Side-chain swaps in a minibinder for the ARHGEF40 DH domain

The target is the DH domain of human Rho guanine nucleotide exchange factor 40: AQQRLVSELIACEQDYVATLSEPVPPPGPELTPELRGTWAAALSARERLRSFHRTHFLRELQGCATHPLRIGACFLRHGDQFSLYAQYVKHRHKLENGLAALSPLSKGSMEAGPYLPRALQQPLEQLTRYGRLLEELLREAGPELSSECRALGAAVQLLREQEARGRDL

The starting design is a 67-residue minibinder: DDDEDEKFAQAMLAFWDVIYRNPDIDDDEAERVARRILREYGIDDDDRDEYFRVMIRQYRAWKRLRQ

Predicted complex (target, then binder):
């Protein structure tokens, strides 16, 4: 079961690198300068996340393929890189709010207004997937007090903190 | 880091404007423009190669979308 979860995590990471490689359209001219700047910041954060995941993190997870309980340490070693997710959540919330204020539905129009492309939602979905898989791995390890199990718990907390911190910014 | 993120966001926005105004730009000119913009926006020398690669990767992806 632990080996299956690690294999799933590695496959999930490969898929995530591929989705982060999908093109994102630039913001249209109808957006305010402030919203265009926020869009650029979100794209920049997404591209930095892609670089980290593609060039470093995937390889580190693959190196743990036969040692499932080492996965927590992989996340903890890169806490500064995972803090980019909080910035990403902040930018996404600003975009969502600004785009909602521009919605034609708030003005009684049936035409679609500008909205956030799905490609900019994917990093938050990935945080959820990491958390689920790490929690399952911790459950499969059982009630042991090993340093590896503590690292898995700390990694789950790290991921939860990025989502919460980004909403509060 | 927040200042660097803001500088790069503004550089990327400037790069987008050039690409949209010049849809027939060739790859060599796009690369020269990207490097000039990174220099003009004060991106640290240590980071310029990575940011250049990000900009060019976006340029190539957008070029494929238009085709």
């Amino acid at each position: 079961a632990q080996q299956r979860l690690v294999s799933e995590l590695i496959a999930c990471e490969q898929d995530y690198v591929a989705t982060l490689s999908e093109p994102v359209p630039p913001p249209g001219p109808e957006l305010t300068p402030e919203l265009r700047g926020t869009w650029a910041a979100a794209l920049s954060a997404r591209e930095r996340l892609r670089s980290f995941h593609r060039t470093h993190f995937l390889r580190e997870l693959q190196g743990c393929a036969t040692h499932p309980l080492r996965i927590g340490a992989c996340f903890l070693r890169h806490g500064d890189q995972f803090s980019l997710y909080a910035q990403y959540v902040k930018h996404r919330h600003k975009l969502e709010n600004g785009l909602a204020a521009l919605s034609p539905l708030s003005k009684g129009s049936m035409e679609a207004g500008p909205y956030l492309p799905r490609a900019l939602q994917q990093p938050l979905e990935q945080l959820t997937r990491y958390g689920r898989l790490l929690e399952e791995l911790l459950r499969e390890a059982g009630p042991e007090l090993s340093s590896e199990c503590r690292a898995l718990g700390a990694a789950v907390q790290l991921l939860r903190e990025q989502e919460a911190r980004g909403r509060d910014l | 880091d927040d200042d660097e993120d803001e500088k790069f966001a503004q550089a990327m926005l400037a790069f987008w404007d050039v690409i949209y105004r010049n849809p027939d730009i060739d790859d060599d000119e796009a690369e020269r423009v990207a490097r000039r913009i990174l220099r003009e926006y004060g991106i640290d020398d240590d980071d310029r190669d990575e940011y250049f690669r990000v900009m060019i990767r976006q340029y190539r992806a957008w070029k494929r979308l238009r085709q």

The site on the target has two parts. A proline-rich loop, from Pro23 to Pro29, offers nonpolar rings for side chains to lie against. Beside it runs a helix with Trp39, Ala40, Leu43 and Ser44, flanked by charged residues: Arg36 at one end, and Glu47, Arg48, Arg50 and Arg54 at the other. The binder meets this surface with its first and third helices.

Each trial makes a swap in the best binder so far, called the reference, beginning with the starting design. Every gain, loss and tie here, like every structure, is a computational estimate rather than a measurement.

The first trial is Arg57→Gln, in the binder's third helix. The arginine rests against the target's Ser21 and Arg50, which brings positive charges close together. Predicted binding with Arg57→Gln holds, and the reference stays as it is. The variant can't be placed reliably on the target, so we can say only that removing this charge doesn't seem to be enough to help.

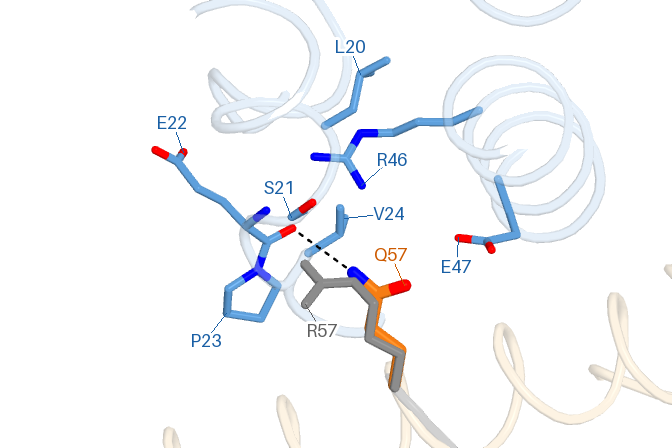
Arg57→Gln near the target's Ser21, Pro23 and Glu47, with the old binder laid onto the new pose, the old side chain in gray, the new one in orange and target residues in blue. These views use one predicted model apiece and draw its polar contacts as dashes; the text follows the consensus of the predictions, so the two can differ.

Trial 2 is Trp16→Glu, in the first helix. The tryptophan spans both parts of the site, touching the target's Pro26, Pro27, Trp39, Ala40 and Leu43. For this variant, we'd expect binding to be weaker than the reference's. Its bound structure is uncertain, but a charged glutamate is probably a poor substitute for a broad aromatic ring on such a nonpolar patch.

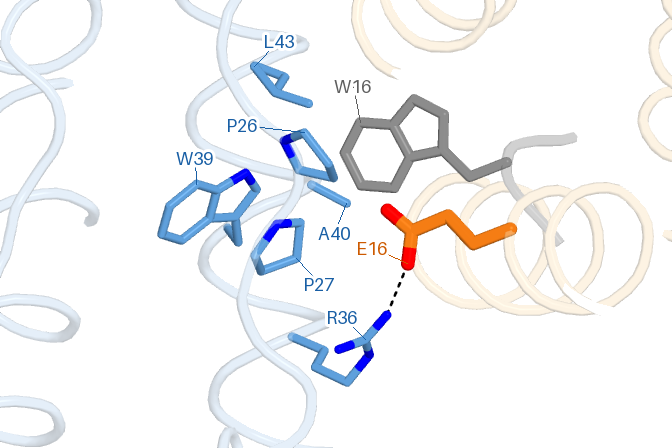
Trp16→Glu among the target's Pro26, Pro27, Trp39, Ala40 and Leu43.

Trial 3 makes the swap Leu65→Met near the end of the third helix, where the leucine touches the target's Pro23. Against the reference, the variant loses on predicted affinity. Methionine is also nonpolar, though more flexible, and with no dependable model of the complex, the contacts can't explain the loss.

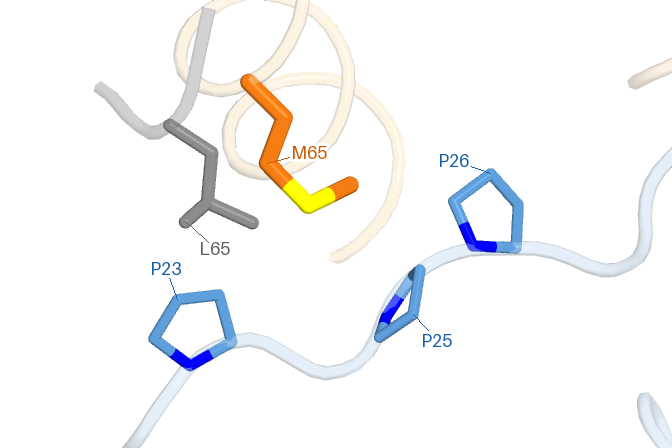
Leu65→Met with the target's Pro23, Pro25 and Pro26.

Trial 4 is Leu13→Tyr, at a first-helix position that lies against the target's Arg36. Binding is predicted to worsen. Where the tyrosine would settle is unclear, though its larger, rigid ring may not fit the space that leucine occupies.

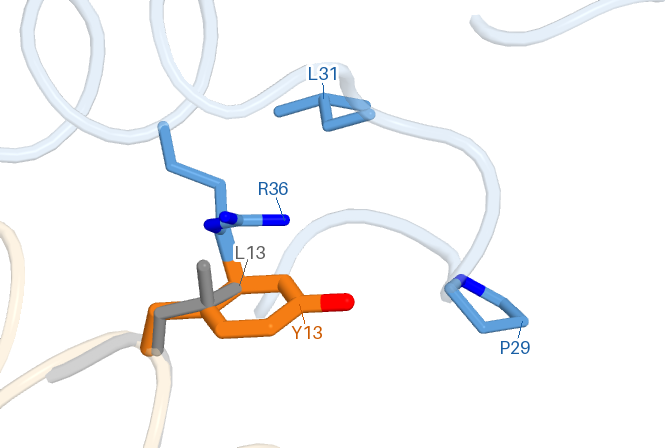
Leu13→Tyr near the target's Pro29, Leu31 and Arg36, with the old binder overlaid on the new pose.

Trial 5 is Trp62→Tyr, in the third helix, where the tryptophan leans on the target's Pro26. We'd expect this variant to bind on par with the reference, which is kept. No trustworthy pose emerges, but the tie suggests that this position doesn't specifically need tryptophan.

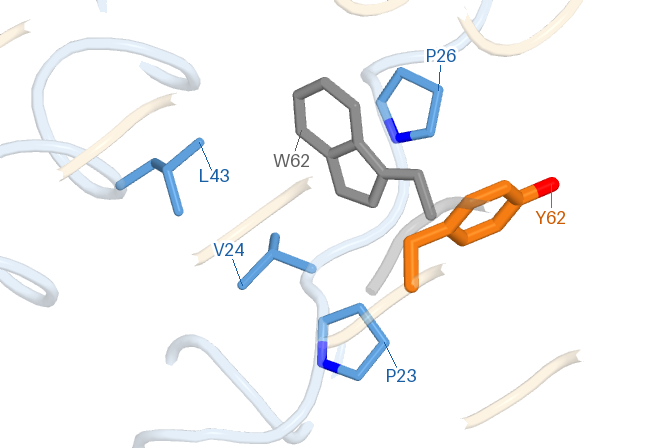
Trp62→Tyr with the target's Pro23, Val24, Pro26 and Leu43.

Trial 6 moves next door with Ala61→Val. The alanine's methyl group sits against the target's Pro23. The variant wins on predicted affinity by a wide margin and becomes the reference. Valine touches the same proline, and its branched side chain probably fills the space beside the loop more fully. Elsewhere, the binder's Tyr51 gains a hydrogen bond to the target's Arg48, the binder's Arg53 comes close to the like-charged target Arg50, and the binder's Leu65 leaves Pro23. Some of the effect may therefore come from the helix settling differently.

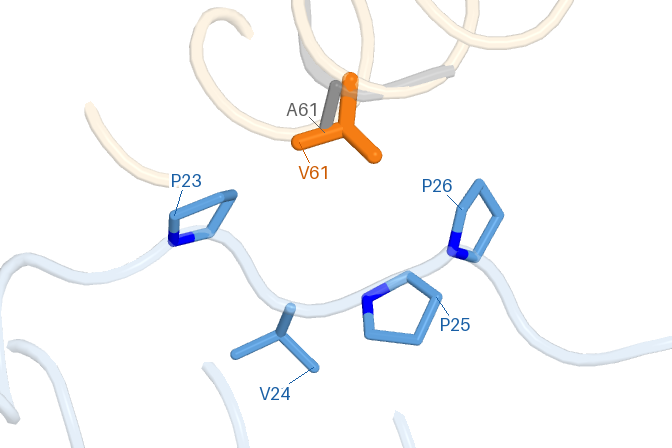
Ala61→Val beside the target's Pro23, Val24, Pro25 and Pro26, with the old binder overlaid on the new pose.

Trial 7 is Asp5→Ser, early in the first helix. In the current reference, this aspartate has no consistent partner on the target. Modelled binding probably worsens, so the aspartate stays. The serine only grazes the target's Ser44. The binder's Asp1 forms a salt bridge with the target's Arg48, and the binder's Asp2 hydrogen bonds to the target's Gln87, while the bond from binder Tyr51 to Arg48 disappears. These mixed changes point to no clear cause.

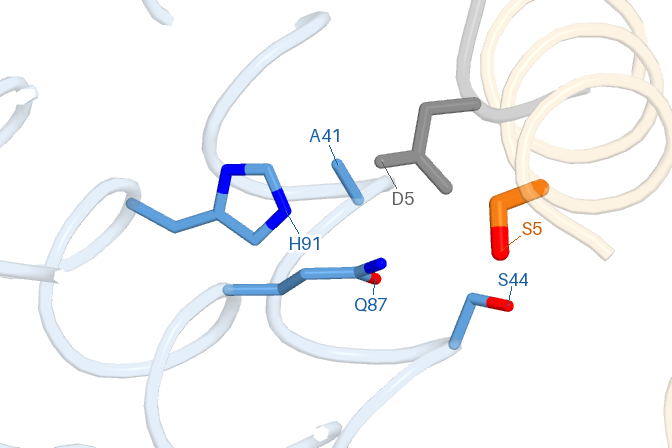
Asp5→Ser with the target's Ala41, Ser44, Gln87 and His91.

Trial 8 is Phe8→Leu, a turn further along, where the ring covers the target's Ala40 and Ser44. We'd expect binding to be far weaker than the reference's. The variant's placement is unresolved. Since those target residues are small, it may take a large, flat side chain to reach and cover them.

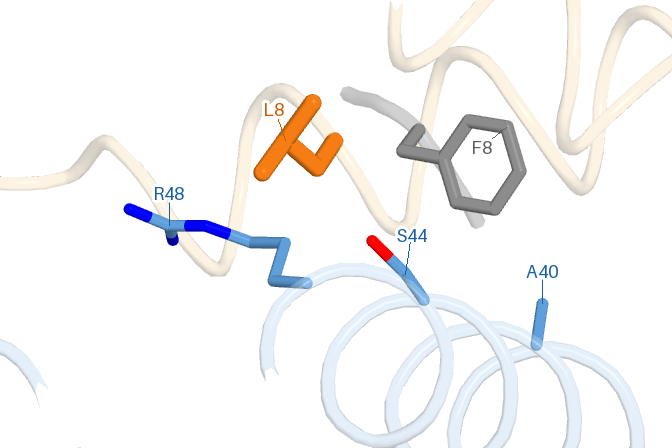
Phe8→Leu with the target's Ala40, Ser44 and Arg48.

Trial 9 is Val61→Ile, which adds a carbon to the side chain resting on the target's Pro23. Against the reference, the variant loses heavily on computed affinity. There is no reliable structure to inspect, but the three residues tried here suggest a narrow size window, with alanine too small and isoleucine too large.

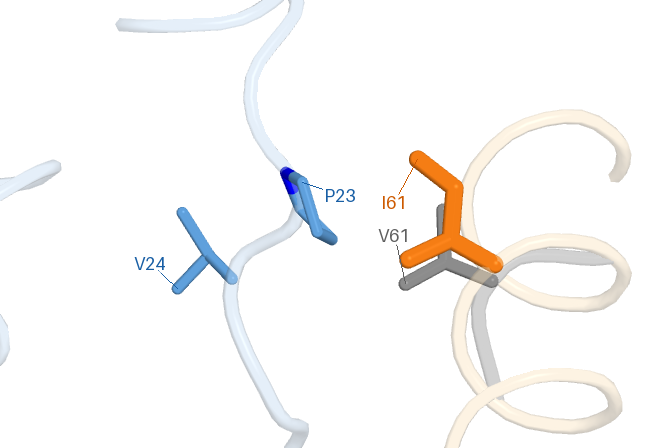
Val61→Ile beside the target's Pro23 and Val24, with the old binder overlaid on the new pose.

Trial 10, Trp62→Gly, removes a side chain that by now only brushes the target's Pro26. Predicted binding holds, and the reference is unchanged. Glycine also makes glancing contact with that proline, while the binder's Glu50 picks up contact with the target's Glu47 and a hydrogen bond to the backbone of the target's Arg48. With both tyrosine and glycine tolerated, this tryptophan appears to contribute little despite its size.

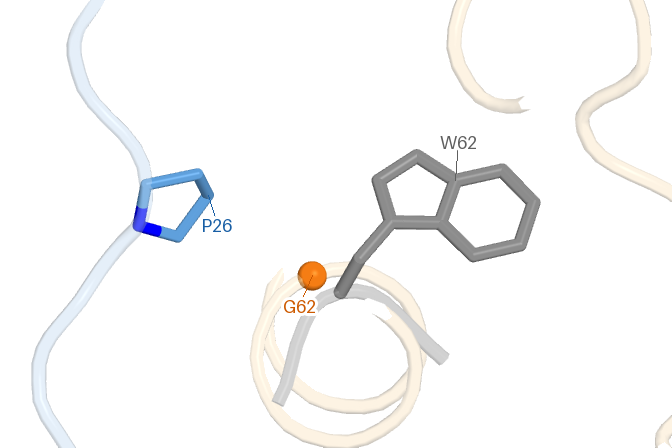
Trp62→Gly beside the target's Pro26.

Trial 11 is Arg57→Gly. In the current reference, the arginine forms a salt bridge with the target's Glu47 but also sits near the target's positive Arg50. For this variant, we'd expect much stronger binding, and it becomes the reference, carrying Val61 with it. The glycine lightly touches the target's Pro23. The binder's Ala9 gains contact with the target's Ala40, and the binder's Tyr51 loses its hydrogen bond to the target's Arg48.

Relief of charge repulsion is unlikely to be the whole story, because glutamine also removes the charge and only ties, albeit in the starting design. Shedding bulk may let the binder seat more closely.

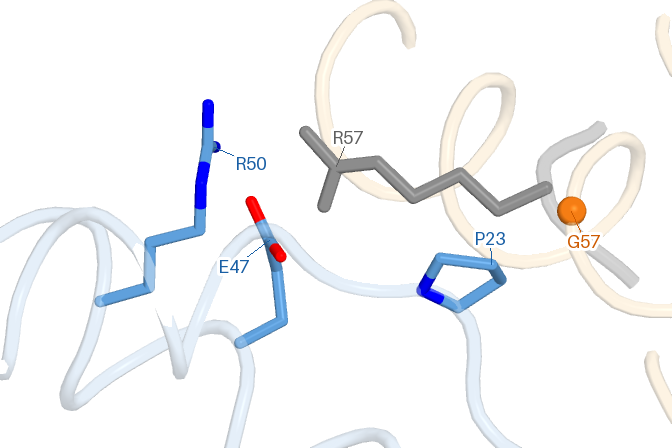
Arg57→Gly with the target's Pro23, Glu47 and Arg50.

Trial 12 reverses a charge in the third helix with Arg53→Glu. The arginine hydrogen bonds to the backbone of the target's Ser21, pairs with its Glu47 and lies against its like-charged Arg50. The variant ties with the reference on predicted affinity and isn't carried forward. Glutamate finds no lasting partner, but the binder's Asp1 and Glu4 now touch the target's Arg48, and the binder's Tyr20 meets the target's Pro26. The lost attractions may be offset by reduced repulsion and these new contacts.

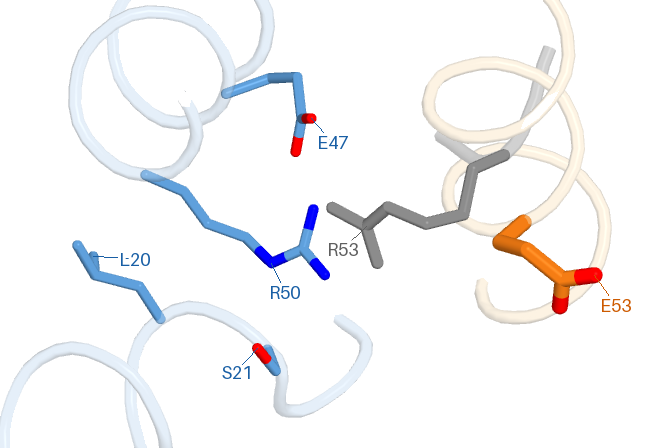
Arg53→Glu with the target's Leu20, Ser21, Glu47 and Arg50.

Trial 13, Val61→Ala, restores the original residue with the binder's Gly57 now in place. The valine at this point nestles against the target's Pro23, Pro25 and Pro26. Predicted binding worsens sharply. Alanine only skims the target's Val24, Pro25 and Pro26, and although the binder's Leu65 reaches Pro26, the binder's Ala9 comes away from the target's Ala40. This supports the idea that valine's fit against the loop matters with either arginine or glycine at position 57.

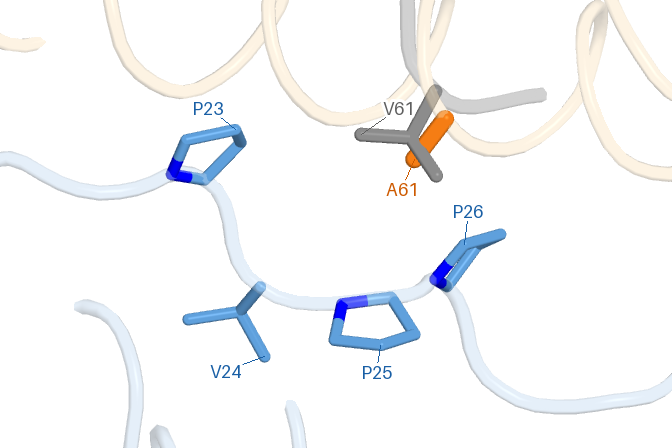
Val61→Ala beside the target's Pro23, Val24, Pro25 and Pro26.

Trial 14 is Asp5→Ala. In this reference, the aspartate touches the target's Ala41, Ser44, Ala45 and His91, hydrogen bonds to that serine and histidine, and forms a salt bridge with the target's Arg48. We'd expect the variant to bind far more weakly than the reference. Its pose is uncertain, but a methyl group can make neither hydrogen bonds nor a salt bridge, which likely explains the drop. Serine's probable loss earlier also fits a preference for aspartate, even though the contacts here vary between references.

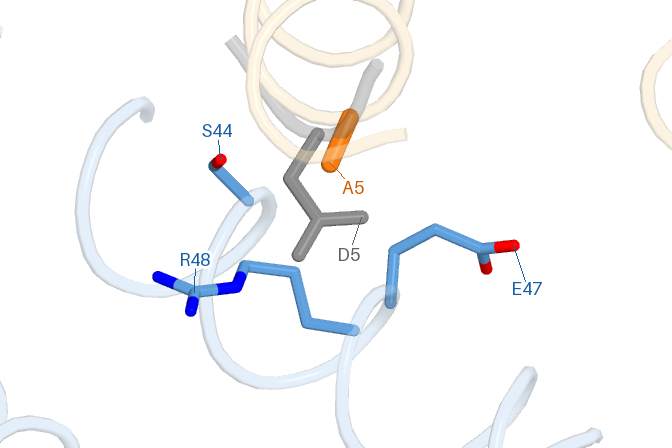
Asp5→Ala near the target's Ser44, Glu47 and Arg48, with the old binder overlaid on the new pose.

Trial 15 is Asp2→Gln, near the binder's N-terminus, where the aspartate forms a salt bridge with the target's Lys90. Against the reference, the variant wins on predicted affinity and takes its place, keeping Gly57 and Val61. The glutamine makes only faint contact with the target's Arg48, so the contacts don't account for the gain. One possibility is that it eases repulsion within the binder's very acidic opening stretch.

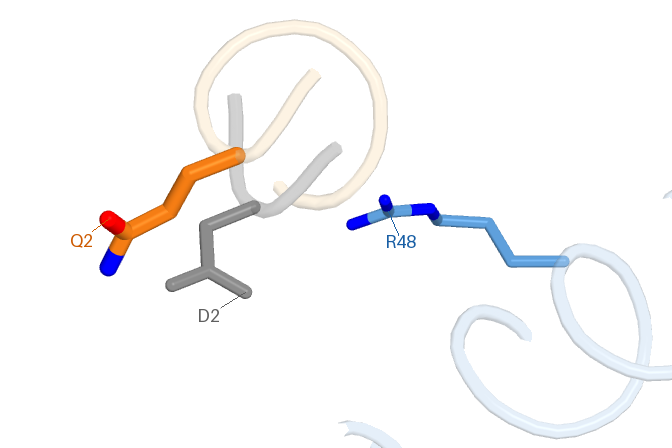
Asp2→Gln near the target's Arg48, with the old binder overlaid on the new pose.

Trial 16 is Leu13→Ser. The leucine now lies across the target's Arg36, Gly37 and Ala40. Computed binding worsens, and the leucine stays. Serine hydrogen bonds to Arg36 through both its side chain and its backbone, and nearby contacts shuffle: the binder's Met12 leaves the target's Ala40, the binder's Phe8 trades the target's Glu47 for Leu43, and the binder's Trp16 reaches Arg36. The new hydrogen bonds apparently don't repay the lost nonpolar contact. Together with the tyrosine result, this suggests that the spot suits a medium-sized hydrophobic side chain.

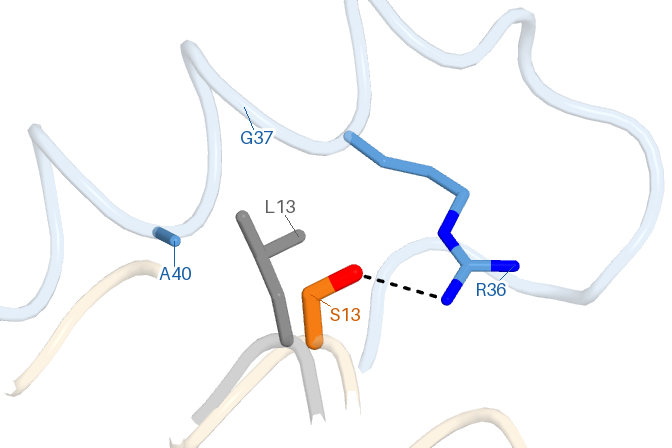
Leu13→Ser with the target's Arg36, Gly37 and Ala40.

The best design overall carries Asp2→Gln, Arg57→Gly and Ala61→Val. It is predicted to bind far better than the starting design, and its interface is modelled with confidence.

Its sequence is: DQDEDEKFAQAMLAFWDVIYRNPDIDDDEAERVARRILREYGIDDDDRDEYFRVMIGQYRVWKRLRQ

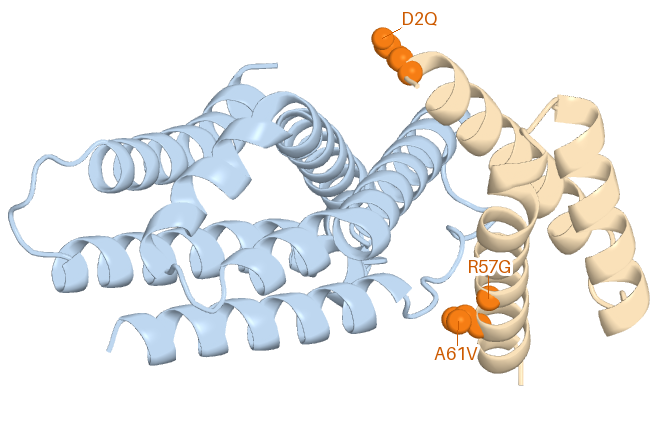
The whole final complex, with the target in pale blue, the binder in pale orange and the side chains that differ from the start as orange spheres.

On the binder's first helix, the predictions favor a nonpolar stripe with a polar anchor. Trp16 supplies a large ring that bridges the target's proline loop and helix, Phe8 lays an aromatic face over the target's Ser44, and Leu13 provides a medium-sized hydrophobe beside the target's Arg36. The anchor is Asp5, whose negative charge pairs with the target's Arg48. The swaps to avoid are glutamate at 16, leucine at 8, tyrosine or serine at 13, and alanine or probably serine at 5. At position 2, neutral glutamine is favored over aspartate.

On the third helix, the predictions favor careful sizing. Position 61 wants valine against the target's prolines, with both alanine and isoleucine faring far worse, and position 57 does best with glycine among the residues tried. Leucine is preferred to methionine at 65 for unclear reasons, while positions 53 and 62 accept drastic swaps with little change in predicted binding.